# Editing an antibody Fv against ribosomal protein uL24

This site on large ribosomal subunit protein uL24 posed an awkward chemical problem. Its strands and loops are rich in lysine and glutamate, whose charges are comfortable in water, so a binder has to compensate for any solvent it displaces.

Target sequence: MAIRIKVGDMVKVLAGDDREEGRVTSINHATRMVVVEGMNKVKKSVRRSQKNPRGGKLDKEMPLPISRVQFLCPSCGKGTRLGARVNADKSKVRHCKKCKWEEEISPARSN

Starting Fv: VH: EVHLVESGGGLVQPGRSLRLSCAASGFTFSSYWMHWVRQAPGKGLEWVSDINPQSDFIGYADSVKGRFTVSRDNAKNSLYLQMNSLRGEDTAIYYCAKGAVVTRYGSGLAMAVWGQGTTVTVSS VL: DIQMTQSPILLSASVGDRVTITCRASQSVSYFLNWYQQRTNGSPRLLIYAANRLHSGVPSRFSGSGSGTDFTLTINSLQPDDEADYYCQQSFGGDPVTFGAGTRLEIK

Predicted structure:
């Protein structure tokens, strides 16, 4: 199954309050896990370093299964599942299933 | 060259029906959103309807909902507008329009190429 | 429905002028805003899409700006061929698509 959500997308977490929204900061395609800014935080122990001079426990955004998030459509503002299609010129498009929003995800290839 | 040619306009009485056609050429018709837009004499542009490549997402203006039906035949490169229960306020030039290439900004609802229009007059 | 308010309704200007036309949405449409030109007895022509992106084949003297609710079409160095009606159009949130009422640009 191709992952249709991309780094930089706004998503909402499906479990609990639907007002929990954030930007995808990373995707692991092998594990099908995403990290969402501000979500799924735990306190992690970190060693002192020049990057973390105070050390101790810091908030870390932990990965979530991609099945627990929905793309937040920039046009209709709703959490939605994404559709996809391949055009006759082989360009690929992802689209909102609740409104008319579409976005190219790969360009046409010359044949 | 991309070409859109509307046909099927004419003079009809209120309450009657008309079917508009738009013949498309010069592009891969099946890859684009298609739109109907009308313009009453001396007035501005009014969106009427649109339909996506797969015909599974269709929109109508409130003024025509329930009376007009848009469809497409991708094998014939043709867009249609079935107009039932016509009213005087439906009098207009009807344009067929091709959606723009979809980009990272979701621009398929920008109407990149327009036909010359076909005139519908609804009068007693 | 999202209402689009254009101003001015009528604009008179001379060749070489810089003119601006504004479009205001009744609620945010983000960048989902397009501009069209329609010359007398002609069909509409796309000028600008996604608020500020120039459509292929449109002269660079046309430009768009804005986001959210307030948008501007600018024509630098007005040419005789620019005498036309101009419309903005939003496609935010799907149905319905709405157009502004239009701006007529006349050349003195």
């Amino acid at each position: 199954m191709a992952i249709r959500i991309k780094v930089g997308d706004m998503v909402k977490v499906l479990a609990g309050d639907d007002r929990e929204e954030g930007r995808v900061t990373s995707i692991n395609h092998a594990t099908r896990m995403v990290v969402v800014e501000g979500m799924n935080k735990v306190k992690k122990s970190v060693r002192r370093s020049q990057k973390n001079p105070r050390g101790g426990k810091l908030d870390k955004e932990m990965p979530l299964p991609i099945s627990r998030v929905q793309f937040l459509c920039p046009s209709c503002g709703k959490g939605t599942r994404l559709g996809a299609r391949v055009n006759a010129d082989k360009s690929k498009v992802r689209h909102c299933k609740k409104c008319k929003w579409e976005e190219e995800i790969s360009p046409a290839r010359s044949n | 060259e991309v070409h859109l040619v509307e046909s099927g306009g004419g003079l009809v009485q209120p309450g009657r029906s008309l079917r508009l056609s738009c013949a498309a050429s010069g592009f891969t018709f099946s890859s684009y959103w298609m739109h109907w837009v009308r313009q009453a004499p001396g007035k501005g542009l009014e969106w009427v309807s649109d339909i996506n490549p797969q015909s599974d997402f269709i929109g109508y203006a409130d003024s025509v909902k329930g009376r007009f039906t848009v469809s497409r035949d991708n094998a014939k490169n043709s867009l249609y507008l079935q107009m039932n229960s016509l009213r005087g306020e439906d009098t207009a030039i009807y344009y067929c329009a091709k959606g723009a290439v979809v980009t990272r900004y979701g621009s398929g609802l920008a109407m990149a190429v327009w036909g010359q229009g076909t005139t519908v007059t609804v009068s007693s | 429905d999202i209402q689009m308010t254009q101003s001015p309704i009528l604009l008179s200007a001379s060749v070489g002028d810089r003119v601006t036309i504004t479009c205001r949405a009744s609620q945010s449409v983000s960048y989902f805003l397009n501009w069209y030109q329609q010359r007398t007895n002609g069909s509409p022509r796309l000028l600008i899409y996604a608020a500020n992106r120039l459509h292929s084949g449109v002269p660079s003297r046309f430009s768009g700006s804005g986001s959210g609710t307030d948008f501007t079409l600018t024509i630098n160095s007005l040419q005789p061929d620019d005498e036309a009606d101009y419309y903005c159009q939003q496609s935010f949130g799907g149905d319905p698509v709405t157009f502004g009422a239009g701006t007529r640009l006349e050349i003195k």

Every structure here was predicted and every binding outcome inferred from those predictions, with nothing measured. Numbering is sequential along each chain and follows no antibody scheme. Binder residues carry VH or VL, and unprefixed residues belong to the target.

## VH W33D

Following VH W33D, predicted binding was greatly reduced. This CDR-H1 tryptophan had lain against target K100 and E102 and hydrogen-bonded to the latter, whereas the mutant could not be placed reliably. Aspartate probably offered too little surface and an unwelcome charge beside E102.

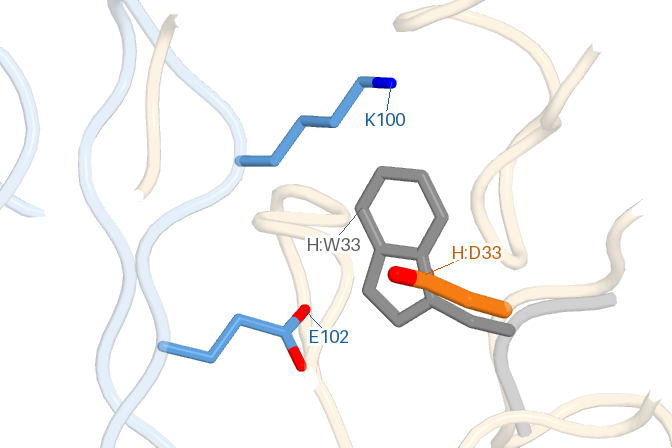
VH W33D laid onto the earlier pose, with the old side chain gray, the new one orange, and target K100 and E102 blue. In every panel, a dashed line is a polar contact in that particular model; the text goes by what most predictions agree on, which may be fewer bonds.

## VH G106L

According to the prediction, VH G106L bound about as well as the current lead, still the starting Fv, and it was not kept. This CDR-H3 position lost its backbone hydrogen bond with target E102, and VL F32 lost touch with W101. Apparently neither contact was decisive.

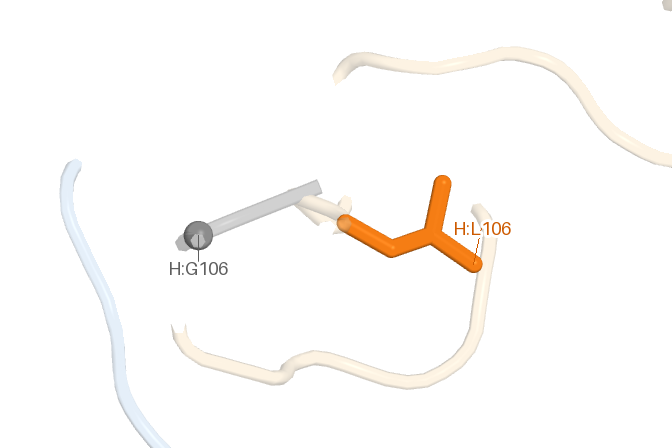
VH G106L, with the old binder laid onto the new pose and no target residue near enough to draw.

## VH W33F

Upon VH W33F, the modelled complex formed far less readily. No dependable pose remained, although the side chain was still aromatic. Target K100 and E102 seemed to need the larger indole, its hydrogen-bonding NH, or both.

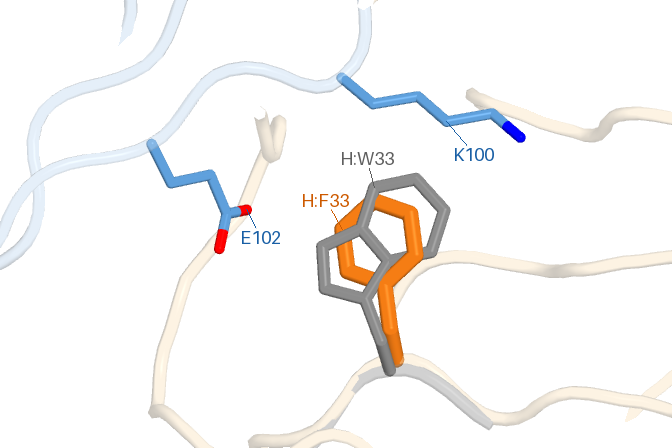
VH W33F laid onto the earlier pose beside target K100 and E102.

## VH G108P

Following VH G108P, predicted binding was enhanced, and this mutant became the current lead. The CDR-H3 glycine had lacked a consistent partner, but proline rested against target E102. VH R104 also reached E103 and VL F92 reached C76, while VH T28 left A88. Proline may have both added surface and stiffened the loop.

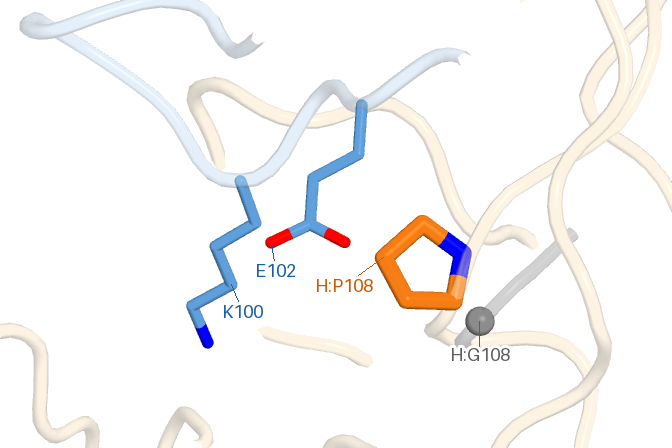
VH G108P with target K100 and E102.

## VH S31M

The VH S31M mutant was predicted to bind worse than the current lead. The CDR-H1 serine had touched target N87 and hydrogen-bonded through its backbone to R85. Methionine kept N87 and reached D89 but lost that bond, suggesting that a long side chain fitted poorly.

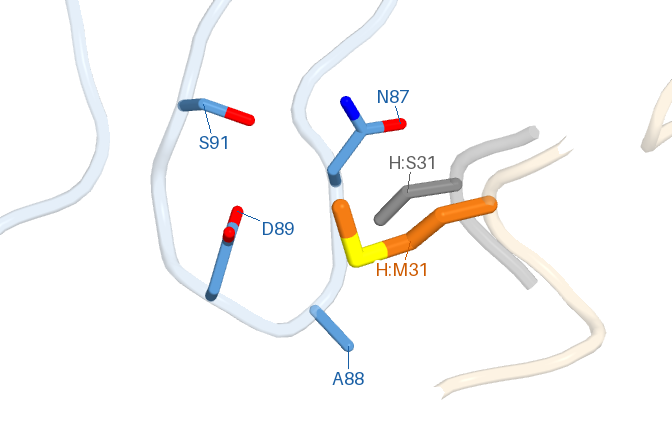
VH S31M with target N87, A88, D89 and S91.

## VH S31E

Upon VH S31E, the computed complex formed much less readily. The serine's contacts with target R85 and N87 gave way to no trustworthy arrangement. Glutamate may have compounded the problem of length by bringing negative charge near D89.

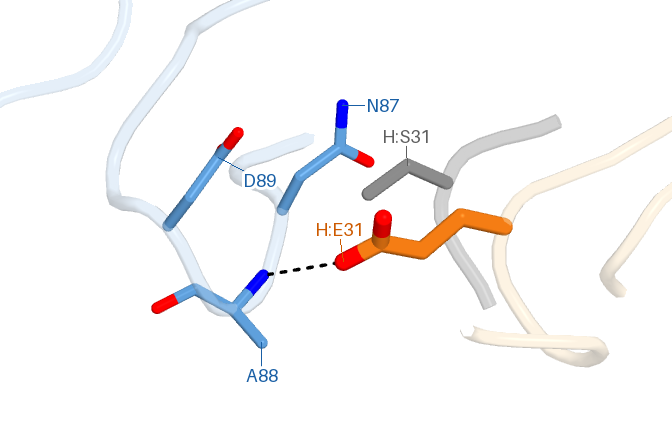
VH S31E with target N87, A88 and D89.

## VH T103I/G106N and VL F32L

Following VH T103I/G106N with VL F32L, predicted binding fell sharply. The two CDR-H3 residues had only grazed target E102, the threonine also E103, whereas VL F32 in CDR-L1 had covered P74, S75 and W101. Losing that ring was a plausible cause, but the mutant had no reliable pose and the edits could not be separated.

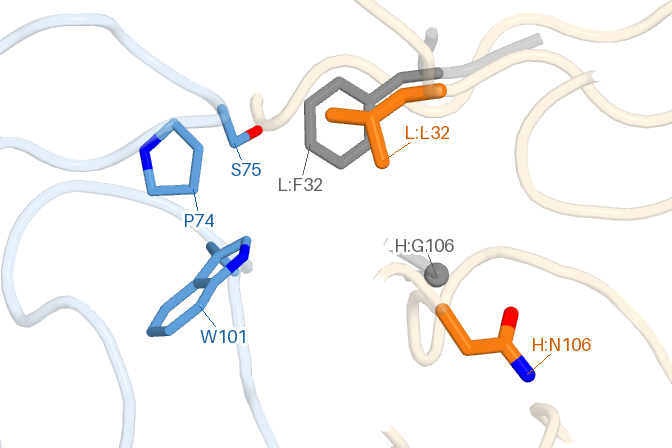
VL F32L and VH G106N with target P74, S75 and W101.

## VL F92G

By the prediction, VL F92G bound worse than the current lead. The CDR-L3 phenylalanine had leaned on target S75 and C76, while glycine scarcely reached S75. Removing the side chain probably left this target loop without support.

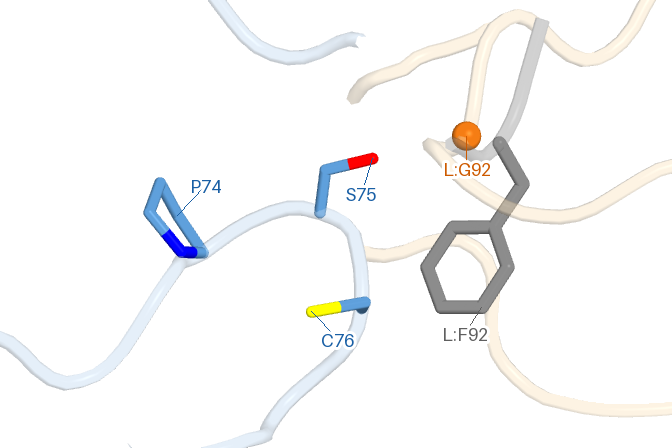
VL F92G with target P74, S75 and C76.

## VH S31N/W33F and VL G93E

With VH S31N/W33F and VL G93E, the modelled complex formed far less readily. The original residues had hydrogen-bonded to target R85, E102 and S75, respectively, and the mutant found no convincing placement. VH W33F had been very damaging alone, so little could be learned about its companions.

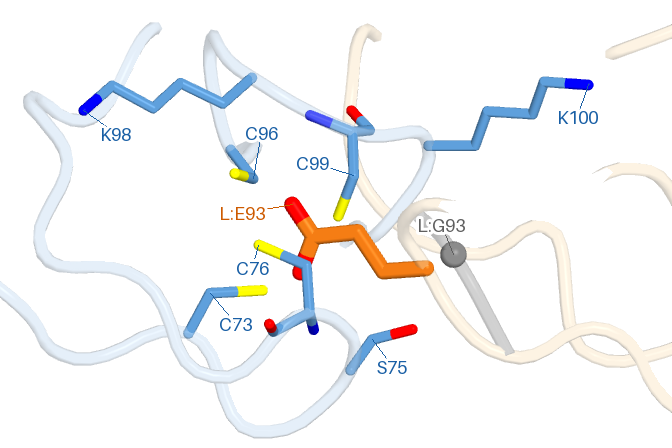
VL G93E laid onto the earlier pose, with target C73, S75, C76, C96, K98, C99 and K100.

## VH F57W/Y105R and VL S30N

Following VH F57W/Y105R with VL S30N, predicted binding was enhanced, and all three edits joined VH G108P in the current lead. In CDR-H2, tryptophan extended the phenylalanine's coverage of target K98, C99 and K100 to K97. VL N30 hydrogen-bonded to the P74 backbone, where serine had made no lasting contact. VH position 105 stayed unengaged, VH T103 gained E104, and VH R104 lost E103. The broader ring and the new bond were both plausible contributors, but neither was tested alone.

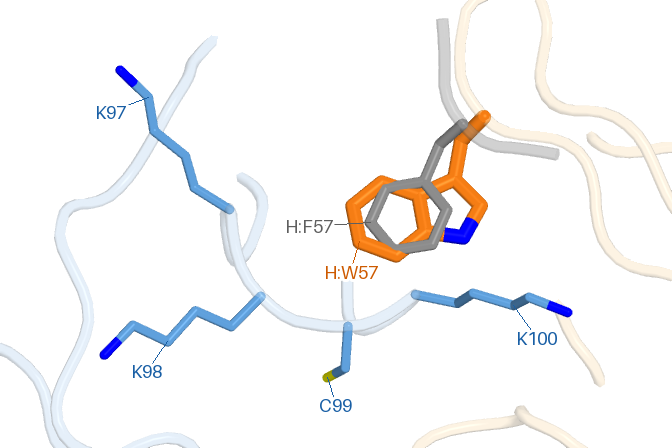
VH F57W with target K97, K98, C99 and K100.

## VH D50Q

The VH D50Q mutant was predicted to bind far worse than the current lead. This CDR-H2 aspartate had formed a salt bridge with target K100, and neutral glutamine left the pose unresolved. A lysine hemmed in by hydrophobic side chains probably needed a true countercharge.

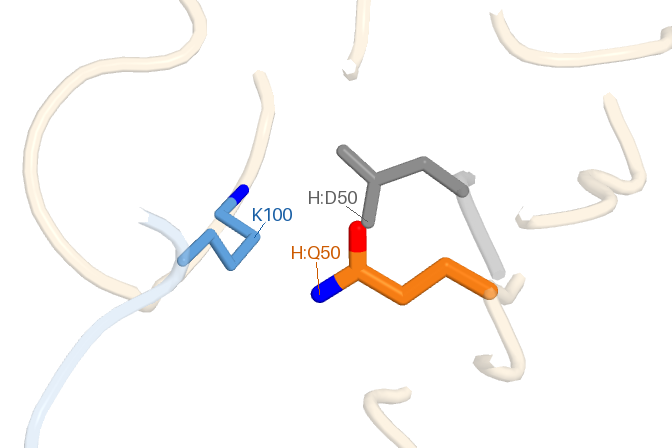
VH D50Q with target K100.

## VH S30G

Upon VH S30G, the modelled complex formed more readily, and the edit entered the current lead. Serine had skimmed target N87 and A88, and glycine only skimmed A88. The gains lay nearby in CDR-H1, where VH T28 regained A88 and VH S31 hydrogen-bonded to the backbones of A88 and D89. Glycine's flexibility may have let its neighbours settle.

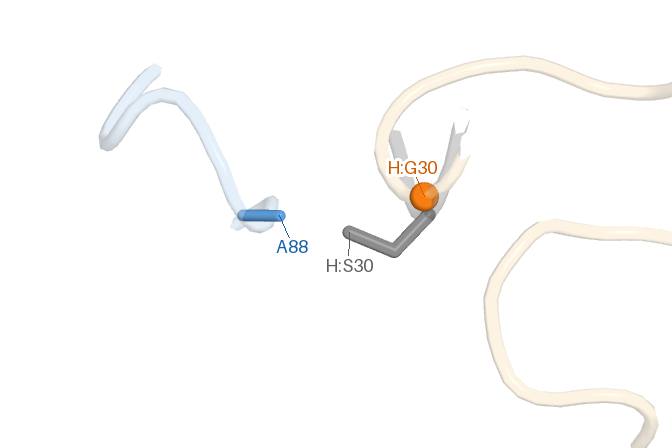
VH S30G with target A88.

## VH G106H

Following VH G106H, predicted binding was reduced. Glycine and histidine both merely brushed target E102, so the contacts did not explain the loss. Bulk alone seemed an unlikely cause, since leucine had been tolerated in the starting Fv.

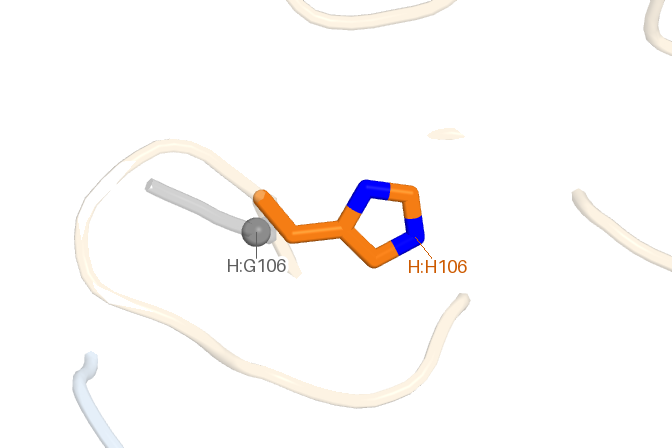
VH G106H, with no target residue near enough to draw.

## VL F92Q

According to the prediction, VL F92Q bound much like the current lead, and it was not carried forward. Glutamine gave up target C76 but stayed against S75 and added hydrogen bonds there. VL D95 gained a salt bridge with K100, while the backbones of VL G93 and VL G94 lost their bonds to S75 and K100, respectively. The exchanges apparently balanced.

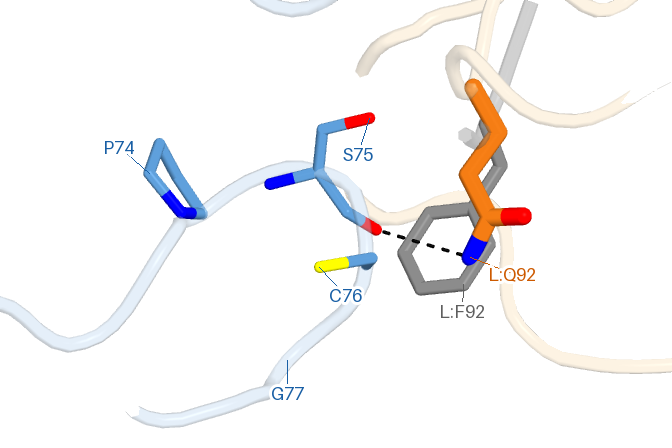
VL F92Q with target P74, S75, C76 and G77.

## VH W33A

Upon VH W33A, the computed complex formed far less readily. Alanine held neither target K100 nor E102, and the losses spread: VH W57 left K97, VH V102 left E103, and VH P108 left E102. A new contact between VL Y31 and P74 did not compensate. The tryptophan seemed to support the surrounding interface too.

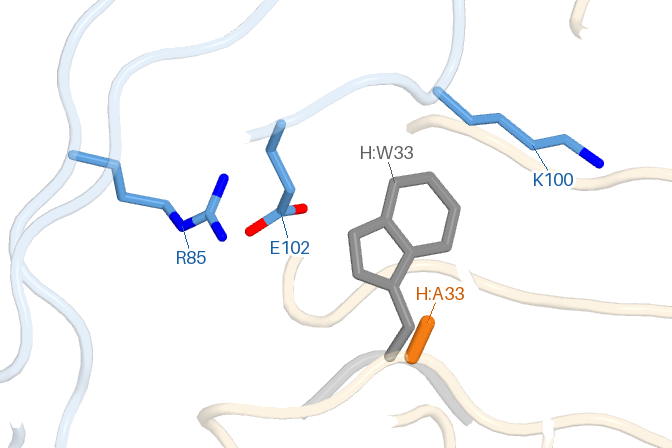
VH W33A with target R85, K100 and E102.

## VH W57I and VL F92S/G94D

Following VH W57I with VL F92S/G94D, predicted binding was reduced. Isoleucine retained only K100 of the target's K97–K100 stretch. VL S92 replaced ring packing with a backbone hydrogen bond to S75, while VL D94 lost the glycine's bond to K100 and hovered by C76, K98 and C99. VL D95 gained a salt bridge to K100, and VL G93 lost its backbone pairing with S75. Lost aromatic surface may have mattered, but no single edit could be blamed.

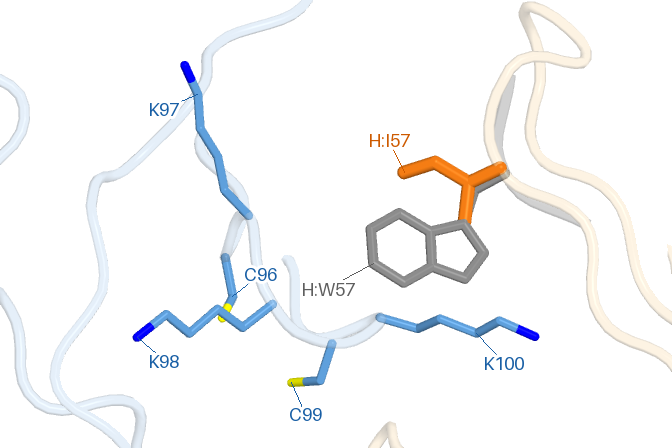
VH W57I with target C96, K97, K98, C99 and K100.

## VH S30G/F57W/Y105R/G108P and VL S30N

The best design overall carried these edits and was predicted to bind far better than the starting Fv, with moderate confidence in its modelled interface.

Final Fv: VH: EVHLVESGGGLVQPGRSLRLSCAASGFTFGSYWMHWVRQAPGKGLEWVSDINPQSDWIGYADSVKGRFTVSRDNAKNSLYLQMNSLRGEDTAIYYCAKGAVVTRRGSPLAMAVWGQGTTVTVSS VL: DIQMTQSPILLSASVGDRVTITCRASQSVNYFLNWYQQRTNGSPRLLIYAANRLHSGVPSRFSGSGSGTDFTLTINSLQPDDEADYYCQQSFGGDPVTFGAGTRLEIK

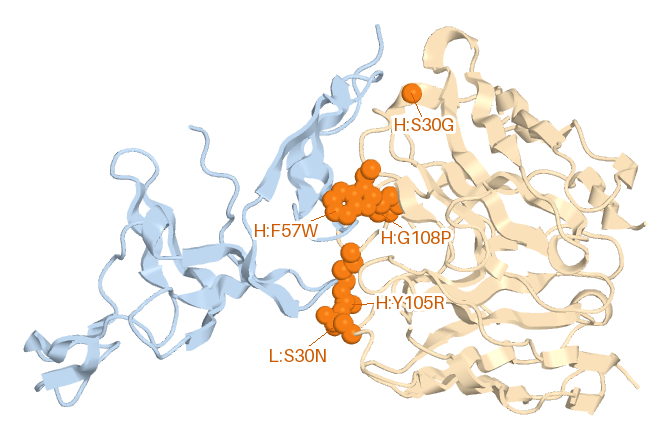
The whole final complex, with the target pale blue, the binder pale orange, and side chains that differ from the start as orange spheres.

## What this target wants

Above all, the predictions favored a secure hold on target K100 and E102: tryptophan at VH 33 for packing and hydrogen bonding, and aspartate at VH 50 to pair with the lysine. Around that core they favored proline at VH 108 against E102, and glycine at VH 30 beside a small polar serine at VH 31, facing N87–D89.

Tryptophan at VH 57 along K97–K100 and asparagine at VL 30 by P74 were favored as part of a group. The target's P74–C76 loop was also met by the VL F32 ring and the VL G93 backbone, while VL 92 did best with a side chain able to rest against S75, whether phenylalanine or glutamine.

The predictions argued against shrinking VH W33, neutralizing VH D50, putting long or acidic side chains at VH 31, introducing histidine at VH 106, or stripping VL 92 to glycine.